The starting design is an 87-residue minibinder that lays its loops and third helix against an alanine acetyltransferase from Alphaproteobacteria.

Target: MIARQLTLEDCQAVADLETQLFDGRFDAADLRALLGKPAFYGAVLPAADKPTTIHAYCLAYITSMQADIIAIGTDKTKQGRGFGRIILQHLIDVTEQQNVAEITLEVAADNMPARRLYDSCGFHVSGVRKNYYYRGENRCDAVIMVRQCDSAFP

Starting binder: MFPFDLPDYSPRENGEHAMAYLEREYAGDPAFLERARRYIERAVRAAEEAAREGRPPPPYLPEEDQDPEVDRALRDYRRRALVDPPR

Computed backbone of the complex, before any changes:
């Protein structure tokens, strides 16, 4: 089971996962438009036995200095199997090949499983955006996590 | 990255695009717009300083300069702008 770059044929499957996980922030047309952007990088983890089935995905913007993870997700029925780590490691490998200085992401302060995953992959907390996410009528902080590529800066 | 940063624009251009969006969406709230202008100007200056030092732009301002309401509005802006960037 090998992660690979997201293509036009993956956009509907990824949009379906966005709906399942995040209330459809990006639909298939949005993803097709993103594929046309020079800095955009998407990746998917297809099922080995059915390549049209996507287990996990990530969406990122990658510049010469920084990669920003826009979204990362694993099919709810496939969580707890290490697929999130596989897709995240794929992005890390891509950014290292491109000599990107750092990778950043934002995660809800109370999402402990995601925070543990990111910490285990070398991300560290760098800051907090207060009351950044909605929880119904309440708010939740976003934690900013950063992974440095040591060879990118003196 | 700040909530309004897009990769193909300078920090100043990103700030101008974000401010134009907020002026349209929050036209009836001048107090909010004044706070947003100050926030965006601080964020642009921080990103310009980082660029001069060869560093990535910071993703947030110091705690005393943060504005959660502006941050949330700029997150909404960025989601749209990633797909359909301003001219």
């Amino acid at each position: 089971m090998i992660a690979r770059q997201l293509t036009l044929e993956d956009c509907q499957a990824v949009a379906d996962l966005e709906t399942q996980l995040f209330d459809g922030r990006f639909d298939a047309a949005d993803l097709r438009a993103l594929l046309g952007k020079p800095a955009f990088y998407g990746a998917v983890l297809p099922a080995a036995d059915k390549p049209t089935t996507i287990h996990a995905y990530c969406l990122a913007y990658i510049t010469s200095m920084q990669a920003d993870i826009i979204a990362i997700g694993t099919d709810k029925t496939k969580q707890g199997r290490g697929f999130g780590r596989i897709i995240l490691q794929h992005l890390i490998d891509v950014t290292e090949q491109q000599n990107v200085a750092e990778i950043t992401l934002e995660v809800a302060a109370d999402n402990m499983p995601a925070r543990r995953l990111y910490d285990s992959c070398g991300f560290h907390v760098s800051g907090v955006r207060k009351n950044y996410y909605y929880r119904g009528e309440n708010r939740c902080d976003a934690v900013i996590m950063v992974r440095q590529c040591d060879s990118a800066f003196p | 990255m700040f909530p309004f940063d897009l990769p193909d624009y300078s920090p100043r251009e990103n700030g101008e695009h974000a401010m134009a969006y907020l002026e349209r969406e929050y036209a009836g709230d001048p107090a909010f717009l004044e706070r947003a202008r100050r926030y965006i100007e601080r964020a642009v200056r921080a990103a310009e300083e980082a660029a001069r030092e060869g560093r990535p732009p910071p993703p947030y301002l110091p705690e005393e300069d943060q504005d959660p309401e502006v941050d949330r509005a700029l997150r909404d802006y960025r989601r749209r702008a990633l797909v359909d960037p301003p001219r």

The binder's Pro59 and Tyr60 rest on the target's strands, while its third helix runs from the target's Lys130 and Tyr132 across to Phe26 and Leu34. All structures and binding changes here are computed, not measured. Each mutant is compared with the incumbent, the best design so far, and substitutions always belong to the binder.

## Mutant 1

Tyr60→Glu accompanies Arg75→Lys. Tyr60 covers the target's Ser126, Gly127 and Ile144 and hydrogen-bonds to the Ser126 backbone; Arg75 lies against the target's Tyr132 and bonds to its backbone. With both substitutions present, the predicted hold loosens. No reliable pose emerges. Losing either the ring or the guanidinium group could be responsible.

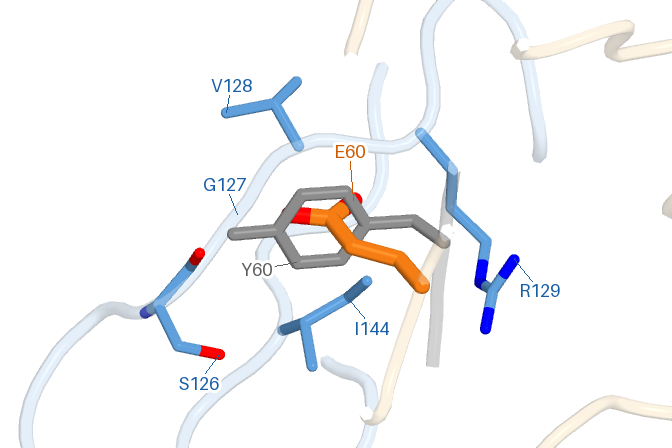
Tyr60→Glu beside the target's Ser126, Gly127 and Ile144, with the old side chain gray, the new one orange and target residues blue. In every panel, a dashed line is a polar contact in that particular model; a bond that most other predictions lack is treated as absent in the text.

## Mutant 2

Consider Tyr9→Gly with Ala51→Leu, at loop and second-helix positions that make no lasting target contact. The pair helps predicted binding and becomes the incumbent. Leu51 reaches the target's Met65, a plausible hydrophobic gain, though Gly9, still out of contact, may also contribute.

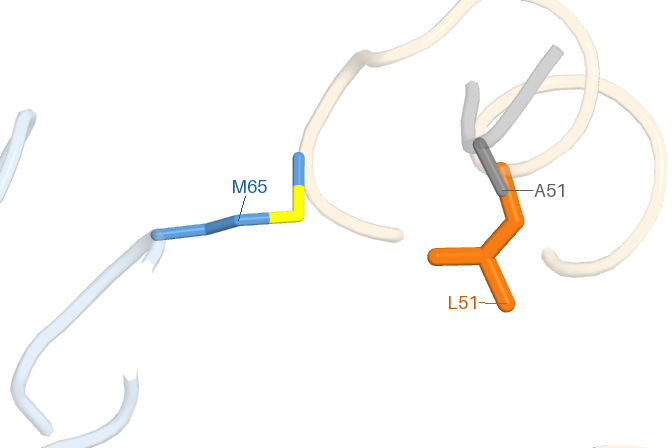
Ala51→Leu beside the target's Met65.

## Mutant 3

Tyr60→His alone changes the ring over the target's Ser126, Gly127 and Ile144. The histidine form is predicted to grip more tightly and is carried forward. It preserves the packing and backbone bond while adding a hydrogen bond to the Ser126 side chain. A compact ring with polar nitrogens appears to suit this partly polar patch.

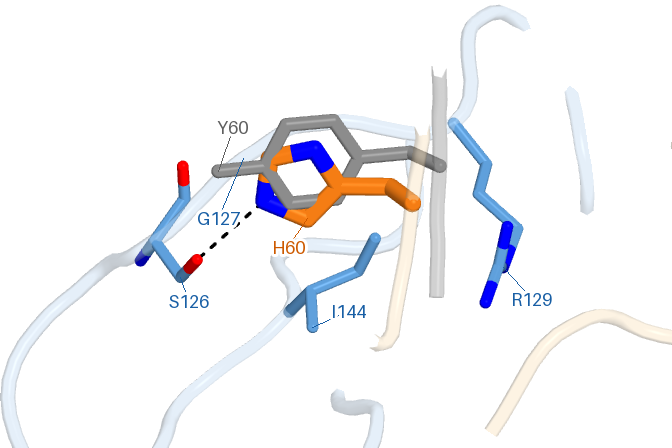
Tyr60→His with the target's Ser126, Gly127, Arg129 and Ile144.

## Mutant 4

Asp5→Met replaces a loop residue with no persistent target contact. Were the binder to adopt it, the expected result would be a large loss of binding. The complex cannot be modelled with confidence, and the contacts offer no explanation.

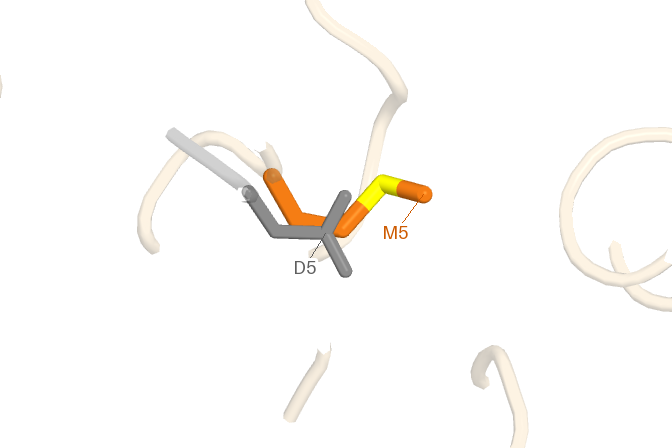
Asp5→Met laid onto the earlier design's pose, with no target residue close enough to draw.

## Mutant 5

Phe2→Leu, His60→Asn and Leu82→His come together. Phe2 grazes the target's Arg129, His60 bonds to its Ser126, and Leu82 nestles against its Tyr61 and Ile70. With all three, the predicted hold loosens sharply, leaving no dependable pose. Removing the ring at 60 and putting a polar group against hydrophobic neighbours at 82 are both plausible costs.

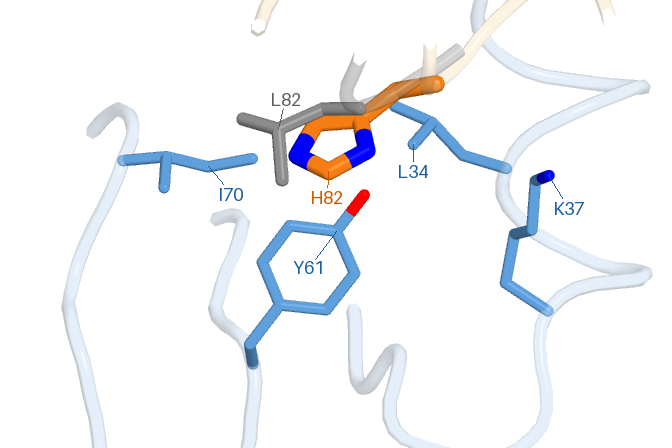
Leu82→His among the target's Leu34, Lys37, Tyr61 and Ile70.

## Mutant 6

Take Pro7→Tyr, where proline touches the target's Ala39 and Tyr61. Predicted binding is essentially unchanged, and the incumbent stays. Tyrosine keeps the Tyr61 contact but gives up Ala39, and the binder's Leu82 loses its backbone bond to Tyr61. Extra bulk seems to bring no net benefit.

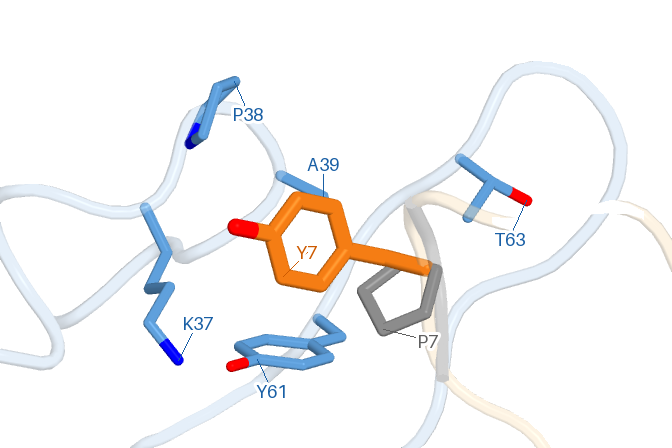
Pro7→Tyr near the target's Ala39, Tyr61 and Thr63.

## Mutant 7

Pro68→Asp, Arg72→Leu and Val83→Arg alter the third helix. Pro68 meets the target's Lys130, Arg72 bonds to that residue's backbone and lies along Tyr132, and Val83 touches Phe26, Asp30 and Leu34. This form is predicted to grip far less tightly and has no trustworthy pose. Leucine cannot supply arginine's hydrogen bond, and arginine may fit valine's largely hydrophobic site poorly, but neither effect is isolated.

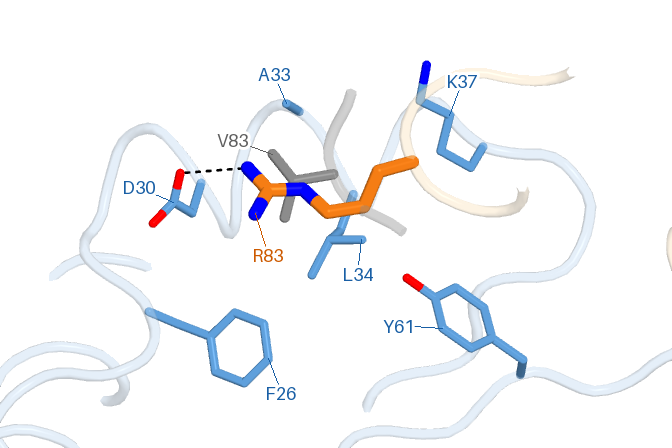
Val83→Arg among the target's Phe26, Asp30, Leu34 and Lys37.

## Mutant 8

Gly9→His changes a residue out of contact, while His60→Tyr returns the original ring to the target's Ser126. Adopting both would, by prediction, weaken binding. His9 makes no lasting contact, and Tyr60 lacks the bond to the Ser126 side chain. This agrees with mutant 3, although His9 may share the cost.

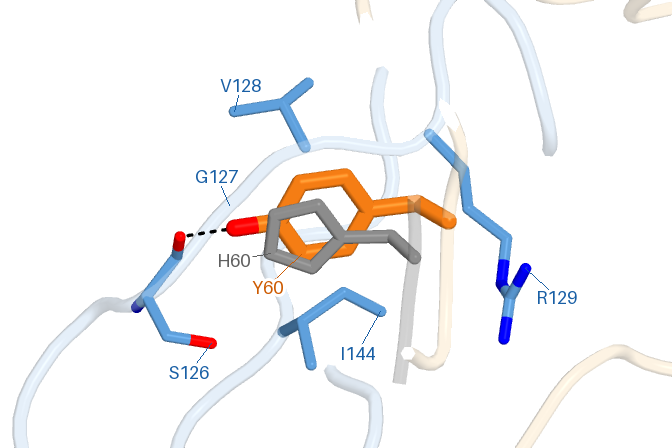
His60→Tyr with the target's Ser126, Gly127 and Ile144.

## Mutant 9

Leu51→Phe enlarges the side chain touching the target's Met65. With phenylalanine present, the predicted hold stays about the same, so Leu51 is retained. The ring also rests on Met65, suggesting that either hydrophobic group serves.

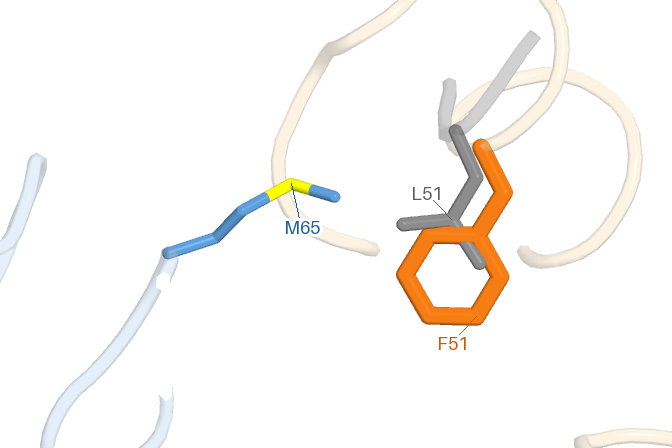
Leu51→Phe beside the target's Met65.

## Mutant 10

Consider Gln66→Tyr with Arg72→Tyr. The binder's Gln66 brushes the target's Val128; Arg72 bonds to the Lys130 backbone but sits near the like-charged Arg139. The pair greatly hurts predicted binding. Tyr66 touches the target's Arg129 and bonds to the Lys130 backbone, while Tyr72 meets Tyr132 and Tyr134 without a hydrogen bond. The binder's Pro57 also loses its bond to the target's Gln66. These losses may outweigh any relief of charge repulsion.

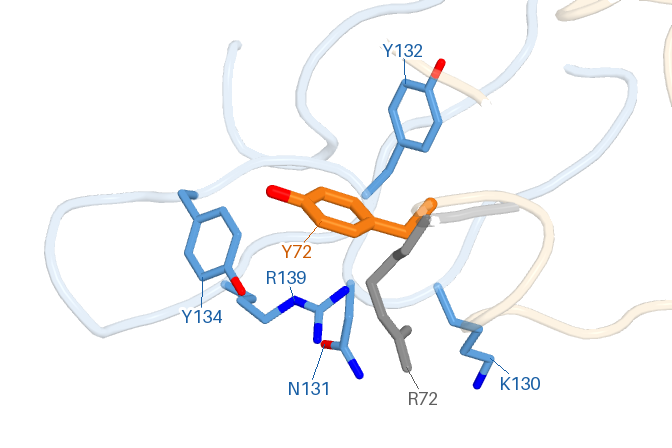
Arg72→Tyr near the target's Lys130, Tyr132, Tyr134 and Arg139.

## Mutant 11

Pro3→Asn, Tyr21→Trp and Pro57→Lys are combined. Pro3 touches the target's Arg129, Tyr21 has no stable target contact, and Pro57 bonds through its backbone to the target's Gln66. This form is predicted to grip more tightly and becomes the incumbent. Asn3 still meets Arg129, Trp21 stays out of contact, and Lys57 adds packing against Gln66 while keeping the bond. Lysine's long chain may help, but the credit cannot be divided.

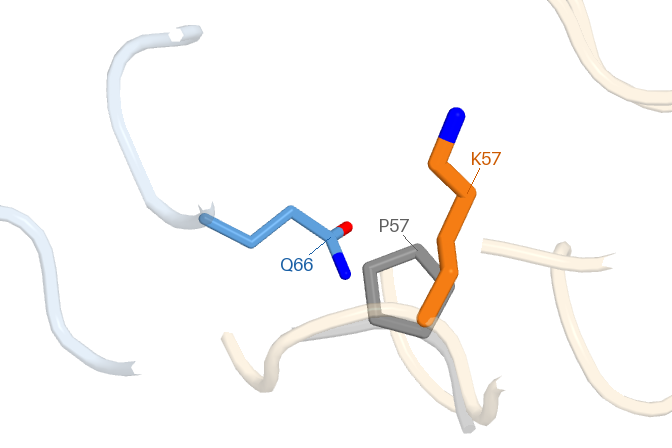
Pro57→Lys beside the target's Gln66.

## Mutant 12

Asn3→Pro and Asp5→Met join Pro59→Arg. Asn3 touches the target's Arg129, Asp5 has no regular partner, and Pro59 rests on the target's Thr104 and Ile144. Adopting these would bring a large predicted loss. Pro3 keeps the Arg129 contact and Arg59 even gains a salt bridge to the target's Glu102, although packing on its Gln66 diminishes. Met5, still out of contact, is a suspect given mutant 4.

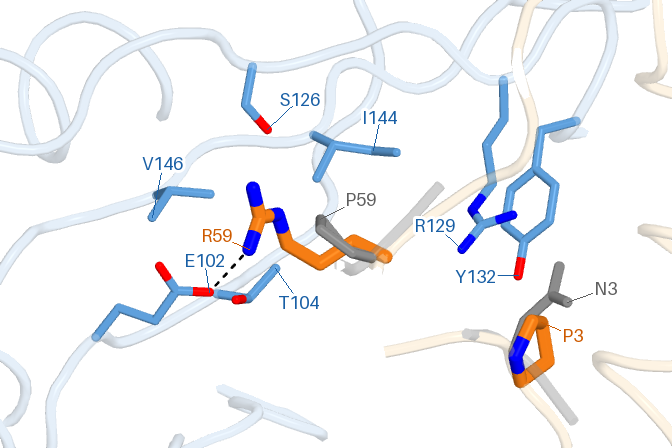
Pro59→Arg and Asn3→Pro with the target's Glu102, Thr104, Arg129 and Ile144.

## Mutant 13

Arg55→Lys changes a residue skimming the target's Met65, and Val83→Ala shortens one touching its Phe26, Asp30 and Leu34. With both present, the predicted hold loosens greatly. Lys55 remains marginal, while Ala83 keeps only Asp30, losing the hydrophobic neighbours and a backbone bond to the target's Lys37. An underfilled site is the likelier cause, though it is not tested alone.

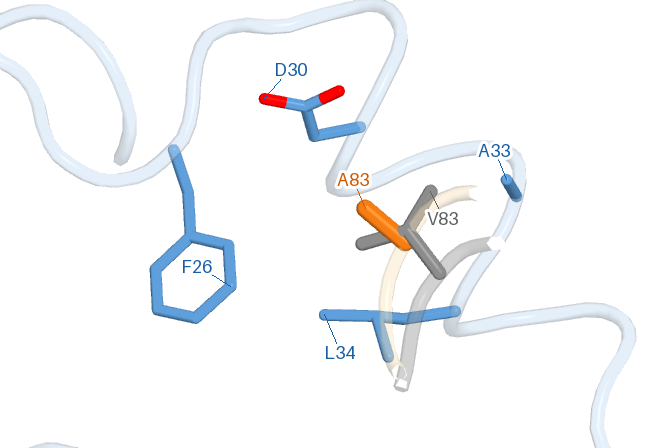
Val83→Ala among the target's Phe26, Asp30, Ala33 and Leu34.

## Mutant 14

Take Asn3→Arg, Asp71→Pro and Arg72→Ser. Asn3 touches the target's Arg129, Asp71 forms a salt bridge with it, and Arg72 now bonds to the target's Asn131 backbone. The combination severely hurts predicted binding, and no convincing pose remains. Arg129 would lose an acidic partner and gain a positive neighbour, while proline may distort the helix and serine lacks arginine's reach.

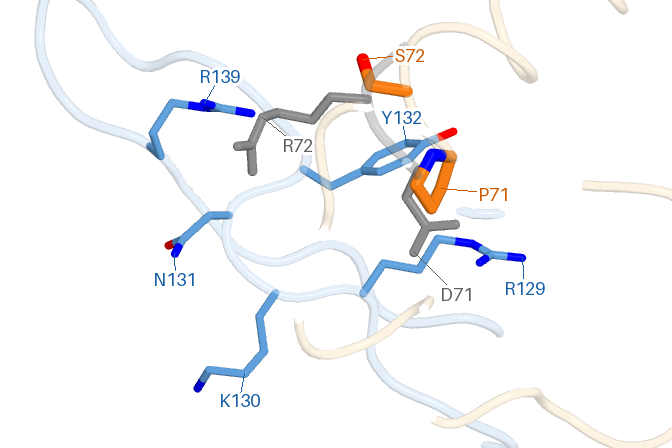
Arg72→Ser and Asp71→Pro near the target's Arg129, Asn131, Tyr132 and Arg139.

## Mutant 15

Asn3→Ser, Lys57→Leu and Arg78→Val replace residues that meet the target's Arg129, Gln66 and Asp68, respectively. This form is predicted to grip much less tightly, with its placement uncertain. Valine cannot reproduce the salt bridge from Arg78 to Asp68, a possible cause among the three changes.

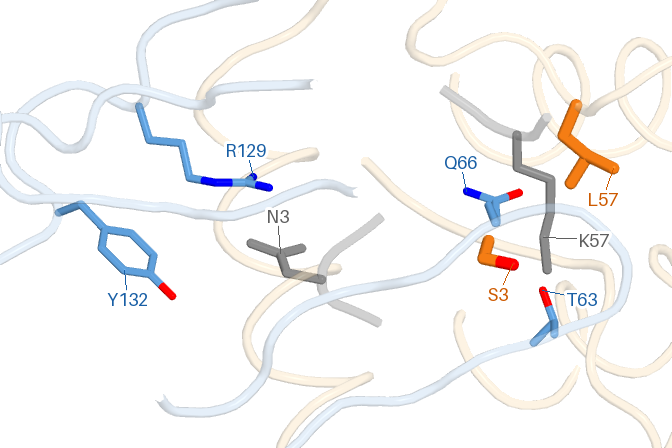
Lys57→Leu and Asn3→Ser with the target's Thr63, Gln66, Arg129 and Tyr132.

## Mutant 16

His60→Glu is paired with Arg75→Lys, changing the residues bonded to the target's Ser126 and Tyr132. Were the binder to take on both, the expected loss would be large. As in mutant 1, no reliable pose appears, and the two substitutions cannot be separated.

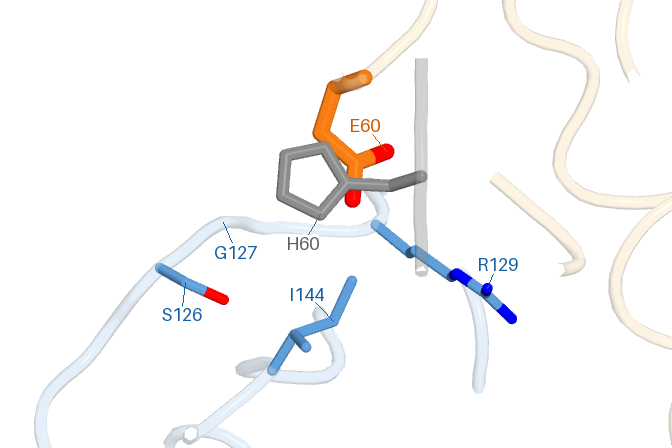
His60→Glu with the target's Ser126, Gly127, Arg129 and Ile144.

## The resulting design

The best design is mutant 11, carrying Pro3→Asn, Tyr9→Gly, Tyr21→Trp, Ala51→Leu, Pro57→Lys and Tyr60→His. Its interface is modelled with confidence, and its predicted binding is far better than the starting design's.

Final binder: MFNFDLPDGSPRENGEHAMAWLEREYAGDPAFLERARRYIERAVRAAEEALREGRPKPPHLPEEDQDPEVDRALRDYRRRALVDPPR

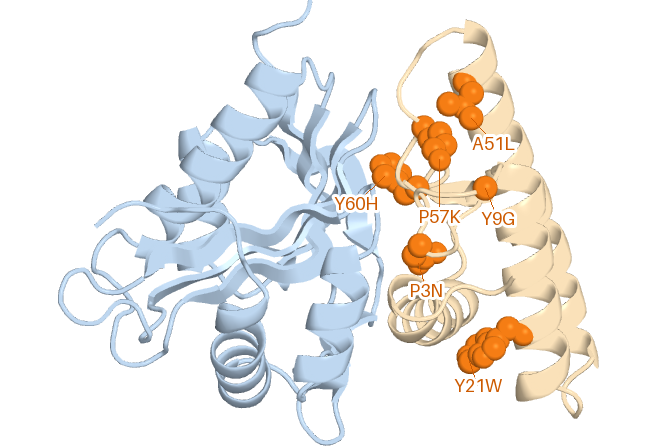
The final complex, with the target pale blue, the binder pale orange and side chains that differ from the start as orange spheres.

The predictions favor a compact, hydrogen-bonding ring at binder position 60, facing the target's Ser126; histidine is the only improvement shown in isolation. Nearby, they favor keeping Pro59 on the target's Ile144 and Lys57 against its Gln66. Leucine and phenylalanine serve about equally at 51, although Leu51's contact with the target's Met65 does not persist in the final model.

Along the third helix, the favored pattern is an acid at 71 for the target's Arg129, arginines at 72 and 75 for backbone bonds around its Tyr132, and a positive charge at 78 for its Asp68. Hydrophobic Leu82 and Val83 fill the surface around the target's Ile70, Phe26 and Leu34. These helix preferences are inferred from contacts and combined substitutions.

The predictions argue against methionine at 5, glutamate at 60 paired with lysine at 75, and combinations that strip the helix of its arginines or make its hydrophobic end smaller or more polar.